User: An exposed phenylalanine, with a leucine and several acidic residues nearby, marks this site on the CIDE-N domain of the human lipid transferase CIDEB. The binder is an antibody Fv, numbered sequentially along each chain.

Target: PQRPFRVCDHKRTIRKGLTAATRQELLAKALETLLLNGVLTLVLEEDGTAVDSEDFFQLLEDDTCLMVLQSGQSWSP

Starting design: VH: EVQLVQSGAEVKKPGESLKISCKGSGYTFTHDLIGWVRQMPGKGLEWMGIIYLRNSKTRYSPSFQGQVTISADKSITTAYLQWSSLKASDTAMYYCARTTPSGRDFYWGQGTLVTVSS VL: DIVMTQTPLSSPVTLGQPASISCRSSQSVLNDEGNTRLSWLQQRPGQPPRLLIYDVSNRASGVPDRFSGSGAGTDFTLKISRVEAEDVGVYYCMQTLNLLITFGGGTKVEIK

The predicted pose of the binder on its target:
């Protein structure tokens, strides 16, 4: 089942609502929607906690705020 | 600094219920995952399950599903491990462990010894 | 379940000599972001476990540099370059690829 999330880039200048059933689906949609390229990593926007497993992704609540990072980017407050 | 303080040792009889606790402290506990680990006397470590304190969602290892209940009260940063009916085979040391989803941080409580004998 | 197999079960070592512990996982523990989620724990007698090494080779805070981890694929190694008396205990490998965490059976390091 598809669930809603809020996704931003590393500078928080672009924010999109995306639905996804899986972590990989979310990343694929974020790549396309945020006009990014390469391999993305997923973190919680709030504190940079890595979301690097499907198991943990499935524990997140609907509308959780997520950040996607391109190679070389890091989370910052 | 991260500290996990567990409730004290327990001596119980088969058939009795029990709830043990694991209290975390520190101002950075926003996305805590608290796991429970059993170590039977003289044996290795067994992962029992985990709880995400933010929303109380749980994941159990298959051999512990239905055998124990993991719960939490996030207002006091405390996780619980609970049995409705103890067995002699539940005699073991029980550790809680705080981790992040990546497993790069792993902090352990001091352990709670549970002895179940008739 | 990812099964973690450790060898040897027991490693008696002369003080000051090296020790080497092997761990094999039943499947890859590499995640989609390129991190290999293999960790090592130390449990001294009568104490809770503590984290020594995460992501194959990274020492946790406060862990002396005589401890090193290495490996790739499904084969991993913990080395202690010069065993000290305080290193006596049981060492476990642990995979944290997902929330169903599993441990190796443990390797007892003792002074002979």
């Amino acid at each position: 089942p598809q669930r809603p999330f809020r996704v931003c880039d590393h500078k928080r200048t672009i924010r999109k609502g995306l639905t996804a059933a899986t972590r990989q689906e979310l990343l694929a949609k974020a790549l396309e929607t945020l006009l990014l390229n390469g391999v993305l990593t997923l973190v919680l926007e709030e504190d940079g906690t890595a979301v690097d497993s499907e198991d943990f992704f499935q524990l997140l609540e609907d509308d959780t705020c997520l950040m996607v990072l391109q190679s070389g980017q890091s989370w910052s407050p | 600094e991260v500290q996990l303080v567990q409730s004290g040792a327990e001596v119980k009889k088969p058939g009795e219920s029990l709830k043990i606790s694991c209290k975390g402290s520190g101002y950075t506990f926003t996305h805590d995952l608290i796991g429970w680990v059993r170590q039977m006397p003289g044996k290795g470590l067994e992962w029992m399950g985990i709880i995400y304190l933010r929303n109380s969602k749980t994941r159990y290892s298959p051999s512990f599903q239905g055998q124990v209940t993991i719960s939490a009260d996030k207002s006091i940063t405390t996780a619980y491990l609970q049995w409705s009916s103890l067995k002699a085979s539940d005699t073991a040391m029980y550790y809680c462990a705080r981790t992040t989803p990546s497993g790069r941080d792993f902090y352990w409580g001091q352990g709670t010894l549970v002895t179940v004998s008739s | 379940d990812i099964v973690m197999t450790q060898t040897p079960l027991s490693s008696p070592v002369t003080l000051g000599q090296p020790a080497s512990i092997s761990c094999r996982s039943s499947q890859s523990v590499l995640n989609d972001e390129g991190n290999t989620r293999l960790s090592w724990l130390q449990q001294r007698p009568g104490q809770p476990p503590r984290l020594l090494i995460y992501d194959v080779s990274n020492r946790a805070s406060g862990v002396p540099d005589r401890f090193s981890g290495s490996g790739a694929g499904t084969d991993f190694t913990l080395k202690i370059s010069r065993v000290e008396a305080e290193d006596v205990g049981v060492y476990y490998c642990m995979q944290t690829l997902n929330l169903l965490i599993t441990f190796g059976g443990g390797t007892k390091v003792e002074i002979k």

How do they meet?

Model: Nothing here comes from an assay; all structures and effects on binding are a model's predictions. Heavy-chain L33, Y52 and P101 gather around that phenylalanine, target F56, while heavy-chain Y52, K57 and R59 and light-chain L99 cover target L59. The light chain's CDR-L1 loop forms salt bridges with target R23 and D52.

User: Light-chain R37 makes the bridge to target D52. Is the antibody predicted to bind better or worse after R37H?

Model: Neither, predicted binding is similar. Histidine only grazes target D52, which suggests the bridge is dispensable here. The starting design remains the current lead.

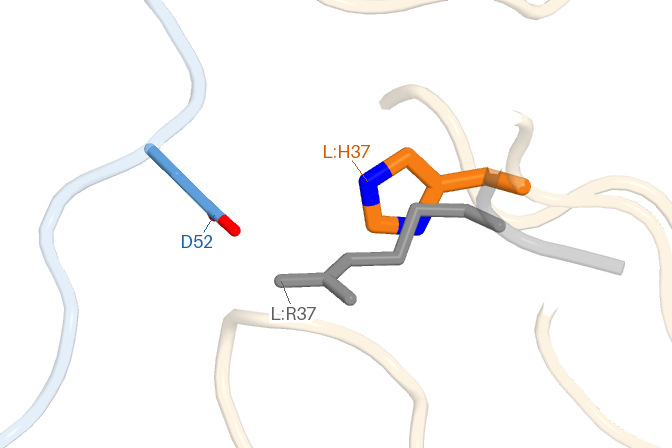
Light-chain R37H beside target D52, with the old side chain gray, the new one orange and the target blue. In every panel, a dashed line is a polar contact in that particular model; the description keeps to bonds found in a majority of the models.

User: Heavy-chain Y52 rests on target F56 and L59, heavy-chain R54 pairs with target E46, and light-chain E33 pairs with target R23 while touching T41 and D52. Are heavy-chain Y52D and R54Y with light-chain E33Y expected to let the antibody engage more strongly?

Model: No, far less strongly in the prediction. No reliable bound arrangement emerges, so new contacts cannot be read. Placing a charge against the hydrophobic patch is a plausible cause, but two salt bridges are removed as well.

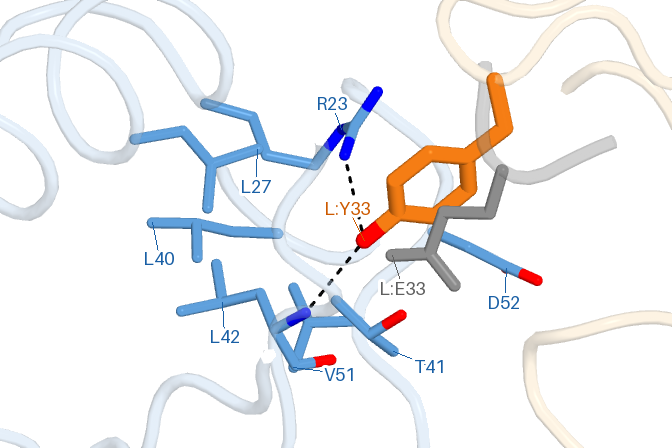
Light-chain E33Y with target residues including R23, T41 and D52.

User: Explain what heavy-chain Y52F and P101N with light-chain I101P do to predicted binding. The tyrosine covers target F56 and L59, the CDR-H3 proline lies against target T49 and F56, and the CDR-L3 isoleucine has no lasting contact.

Model: They are predicted to impair it. Heavy-chain F52 keeps the tyrosine's partners, and light-chain P101 stays off the target. Heavy-chain N101 still touches target F56 and adds hydrogen bonds to target D52 and the A50 backbone. Those bonds may not repay the cost of taking an amide out of water, though any of the swaps could be responsible.

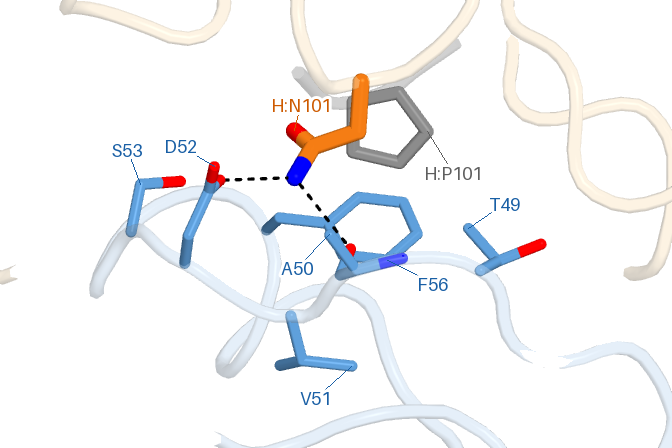
Heavy-chain P101N with target residues including T49, A50, D52 and F56.

User: Tell me whether heavy-chain R54Y alone, replacing the CDR-H2 arginine paired with target E46, gains or loses computed affinity.

Model: It gains predicted affinity and becomes the current lead. The tyrosine merely brushes target E61, so the contacts do not explain the gain. An exposed salt bridge is often worth little, and a ring may suit this edge better. This swap is therefore unlikely to explain the earlier triple's failure by itself.

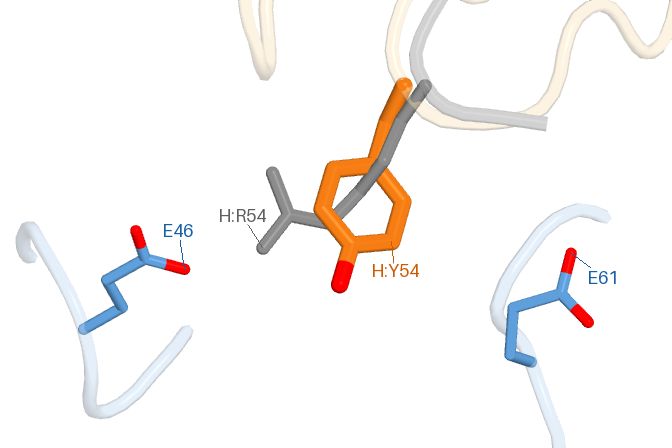
Heavy-chain R54Y near target E46 and E61.

User: Heavy-chain T58, also in CDR-H2, makes no consistent target contact. How does T58K compare with the current lead in modelled affinity?

Model: It is predicted to match it closely. The lysine just reaches target L59, apparently too lightly to matter, and is not kept.

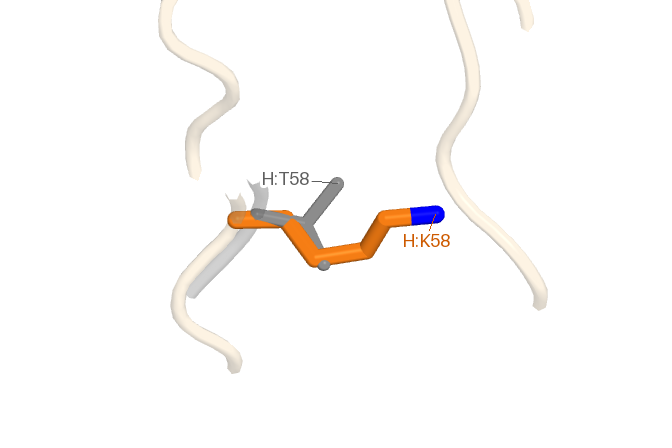
Heavy-chain T58K, with no target residue close enough to draw.

User: Would predicted binding be better or worse with heavy-chain T58K joined by heavy-chain D32Q in CDR-H1 and light-chain N35Y in CDR-L1? None of the old residues holds a target contact.

Model: Neither, it is expected to be similar, and the lead stays. The new side chains also lack steady contacts, probably lying outside the binding surface. Elsewhere, heavy-chain T30 gains a hydrogen bond to target E46, while light-chain E33 loses some packing.

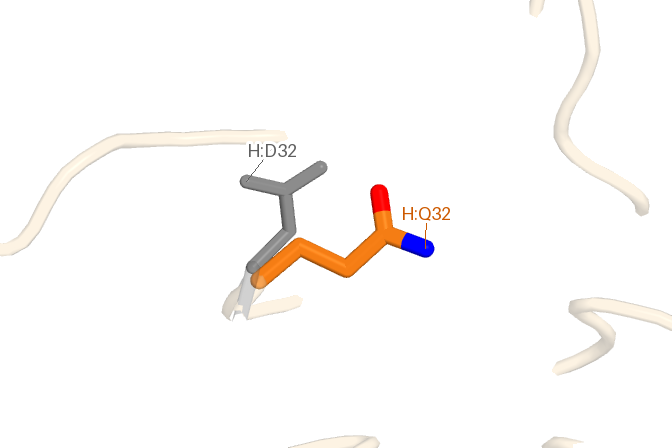
Heavy-chain D32Q, with no target residue in drawing range.

User: In the current lead, heavy-chain L33 skims target F56 and L59, and heavy-chain K57 and R59 lie against target L59. Are heavy-chain L33I, K57I and R59F predicted to make the antibody engage more strongly?

Model: No, the modelled binding is much weaker. Heavy-chain I33 meets target F56 and heavy-chain I57 meets target L59, but heavy-chain F59 leaves that leucine and only grazes target D55. Heavy-chain N55 also stops leaning on target E61. Long, flexible side chains may fit this rim better than stiffer hydrophobic ones, though no swap is isolated.

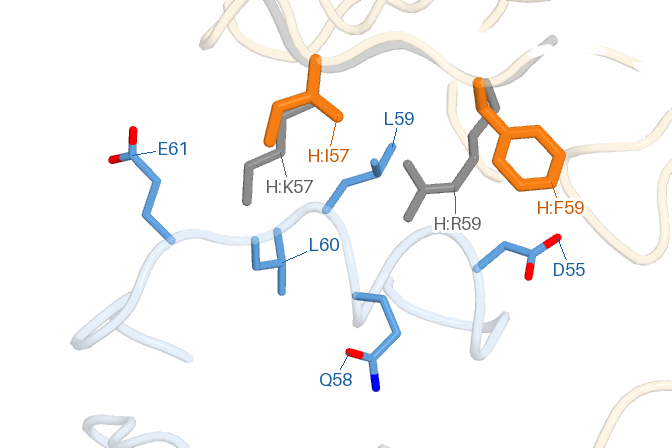
Heavy-chain K57I and R59F with target D55, Q58, L59, L60 and E61.

User: Explain the effect of heavy-chain T58K and T100D with light-chain E33D. Neither threonine steadily contacts the target. The glutamate bridges to target R23, hydrogen-bonds to the L42 backbone, and touches T41 and the like-charged D52.

Model: They slightly enhance predicted binding, and all three enter the current lead. The shorter light-chain D33 keeps the bridge and gives up the packing and backbone bond, though it remains near target D52. Heavy-chain K58 and D100 have no stable target partner, but heavy-chain S102 gains a hydrogen bond to target D52, and heavy-chain K57 now sits near the like-charged target R3. A small adjustment of CDR-H3 may help, but the credit belongs to the set.

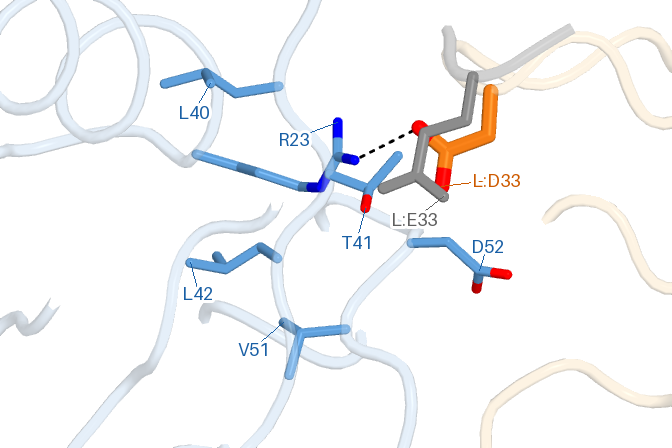
Light-chain E33D with target residues including R23, T41, L42 and D52.

User: Does a design with heavy-chain D32Q and light-chain L30V gain or lose predicted affinity? Neither original residue regularly touches the target.

Model: Neither; computed affinity is essentially unchanged, so the lead stands. Both replacements stay off the target. Heavy-chain H31, L33 and Y52 gain packing while heavy-chain R59 loses its hold on target L59, shifts that may be minor or cancel out.

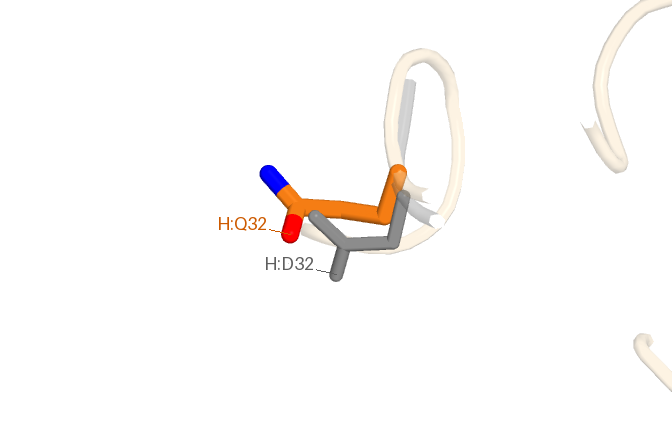
Heavy-chain D32Q, with no target residue near enough to show.

User: Heavy-chain D105 in CDR-H3 and light-chain I101 in CDR-L3 also lack steady target contacts. I would like to know how heavy-chain D105T with light-chain I101G compares with the current lead.

Model: It outperforms the lead in predicted affinity and takes its place. Neither new residue engages the target, but light-chain L99 now reaches target F56. The effect is probably indirect, perhaps through how the loops settle, and cannot be assigned to either swap alone.

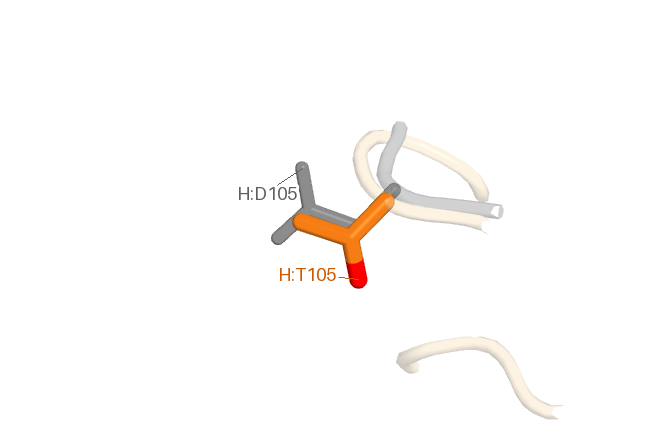
Heavy-chain D105T, with no target residue close enough to appear.

User: Is the antibody predicted to bind better or worse after heavy-chain F29K and D32Q with light-chain L30V? These CDR-H1 and CDR-L1 positions have no persistent target contact.

Model: Neither, the prediction is about the same, and the swaps are not kept. The new residues find no target partners. Heavy-chain R59 gains a salt bridge to target D55 and the light chain packs a little more, apparently without net benefit.

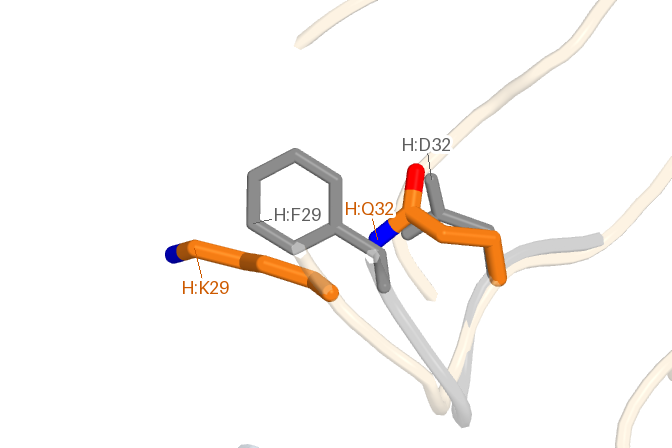
Heavy-chain F29K and D32Q, with no target residue in drawing range.

User: Heavy-chain Y52 sits on target F56 and L59, and light-chain D32 and D33 both pair with target R23. Will heavy-chain Y52H with light-chain D32S and D33E give stronger modelled engagement?

Model: No, it should be about as strong by the prediction, and the lead is unchanged. Histidine only skims the hydrophobic pair. Light-chain S32 hydrogen-bonds to target R23, while light-chain E33 keeps the bridge, bonds to target T41 and touches D52. Heavy-chain S102 and light-chain L99 lose their hydrogen bonds to the target. Gains and losses may offset one another.

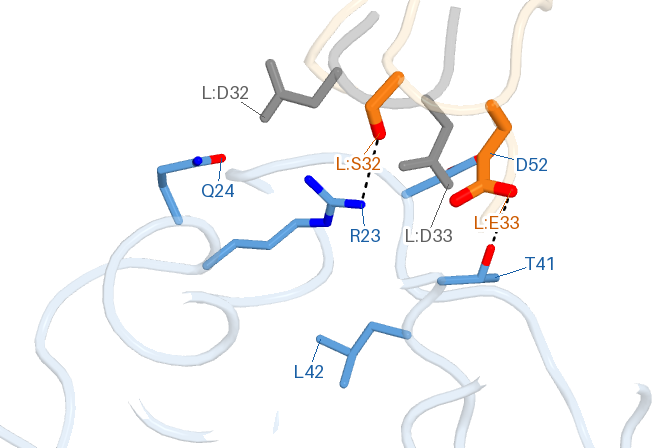
Light-chain D33E and D32S with target R23, Q24, T41, L42 and D52.

User: Explain what heavy-chain Y52F, N55Y and S102V do. The tyrosine covers target F56 and L59, the asparagine bonds to the target L59 backbone and touches E61, and the serine bonds to target D52.

Model: They severely impair predicted binding, leaving no dependable pose to inspect. Phenylalanine preserves the packing in the earlier Y52F design, so suspicion falls on replacing two small hydrogen-bonding residues with bulkier ones. Still, both designs containing Y52F fare worse, so it is not cleared.

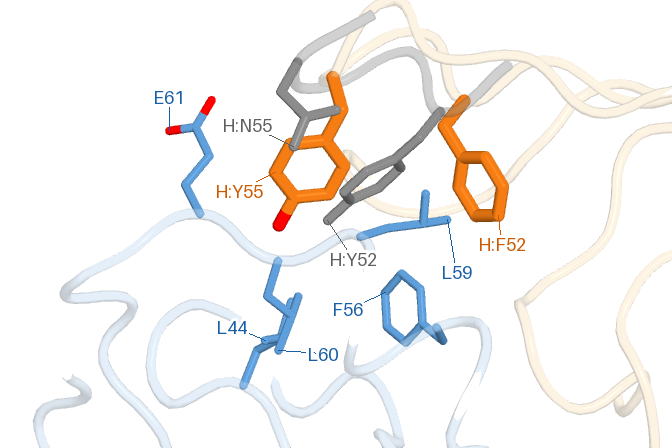
Heavy-chain N55Y and Y52F with target L44, F56, L59, L60 and E61.

User: Heavy-chain G103 in CDR-H3 has no regular target contact. Tell me whether G103P gains or loses computed affinity.

Model: It loses a little predicted affinity. Proline makes no steady contact either, but neighbouring heavy-chain S102 loses its bond to target D52, and heavy-chain H31 shifts from target L44 and E46 to D47 and T49. Proline's restricted backbone may disturb a loop shape that glycine allows.

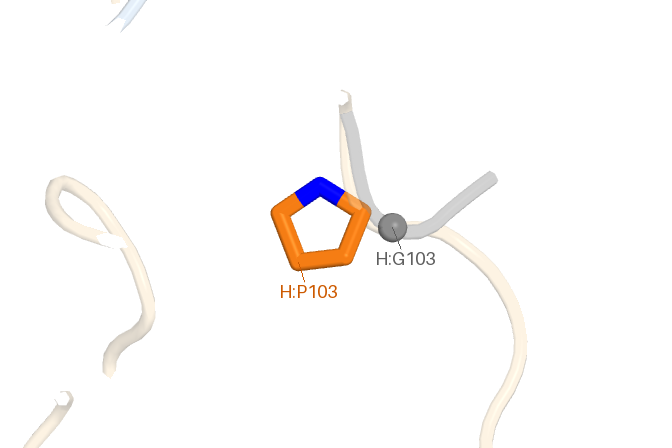
Heavy-chain G103P, with no target residue near enough to draw.

User: Heavy-chain Y54 lightly brushes target E46 and E61. How does Y54N compare with the current lead?

Model: It falls short in modelled affinity. Asparagine holds no target contact, light-chain L99 slips off target F56, and heavy-chain H31 trades its bond to target E46 for one to D47. Since tyrosine also beats arginine here, its ring may support the surrounding interface in a way its sparse contacts do not show.

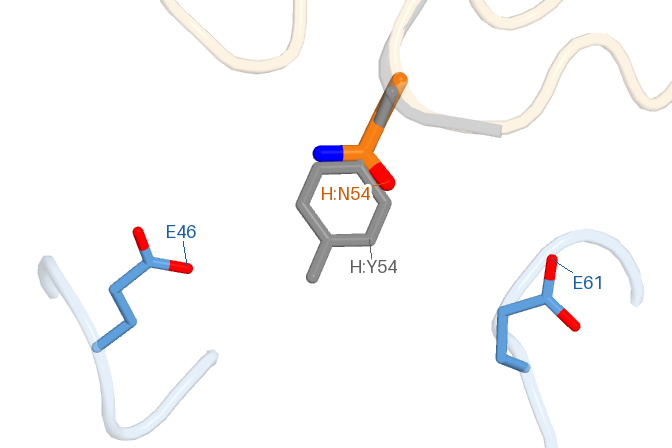
Heavy-chain Y54N near target E46 and E61.

User: Which design is best overall?

Model: The one carrying heavy-chain R54Y, T58K, T100D and D105T with light-chain E33D and I101G. It is predicted to bind far better than the start, and its interface is modelled with confidence.

Final design: VH: EVQLVQSGAEVKKPGESLKISCKGSGYTFTHDLIGWVRQMPGKGLEWMGIIYLYNSKKRYSPSFQGQVTISADKSITTAYLQWSSLKASDTAMYYCARTDPSGRTFYWGQGTLVTVSS VL: DIVMTQTPLSSPVTLGQPASISCRSSQSVLNDDGNTRLSWLQQRPGQPPRLLIYDVSNRASGVPDRFSGSGAGTDFTLKISRVEAEDVGVYYCMQTLNLLGTFGGGTKVEIK

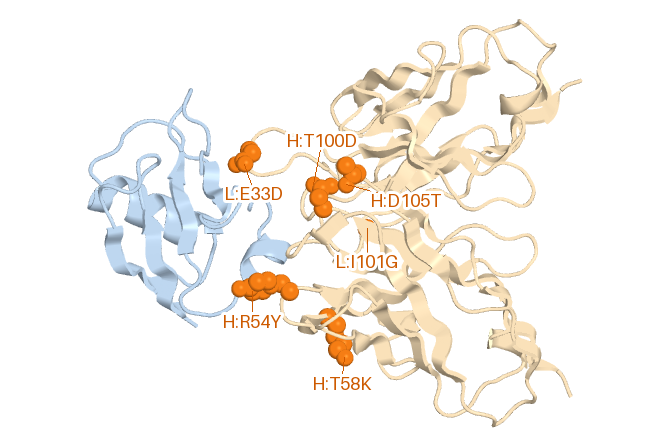
The whole final complex, with the target pale blue, the binder pale orange and side chains that differ from the start as orange spheres.

User: What does this target want from a binder?

Model: The predictions favor nonpolar cover over target F56 and L59, supplied by the ring of heavy-chain Y52, heavy-chain P101 and light-chain L99, with the long side chains of heavy-chain K57 and R59 alongside. Around that core they favor compact hydrogen-bonding residues: heavy-chain N55 at the target L59 backbone, heavy-chain H31 at target E46, and heavy-chain S102 and light-chain N31 at target D52. Acidic light-chain residues 32 and 33 meet target R23, though a serine and glutamate pair is tolerated in one combination.

They also favor tyrosine at heavy-chain 54, and heavy-chain T105 together with light-chain G101, despite little or no direct contact. Salt bridges are a poor guide, since those from heavy-chain R54 and light-chain R37 can go without predicted cost.

The predictions disfavor asparagine at heavy-chain 54 and, mildly, proline at heavy-chain 103. On the weaker evidence of combined swaps, they also argue against aspartate at heavy-chain 52, asparagine at heavy-chain 101, stiff hydrophobic residues at heavy-chain 57 and 59, and added bulk at heavy-chain 55 and 102.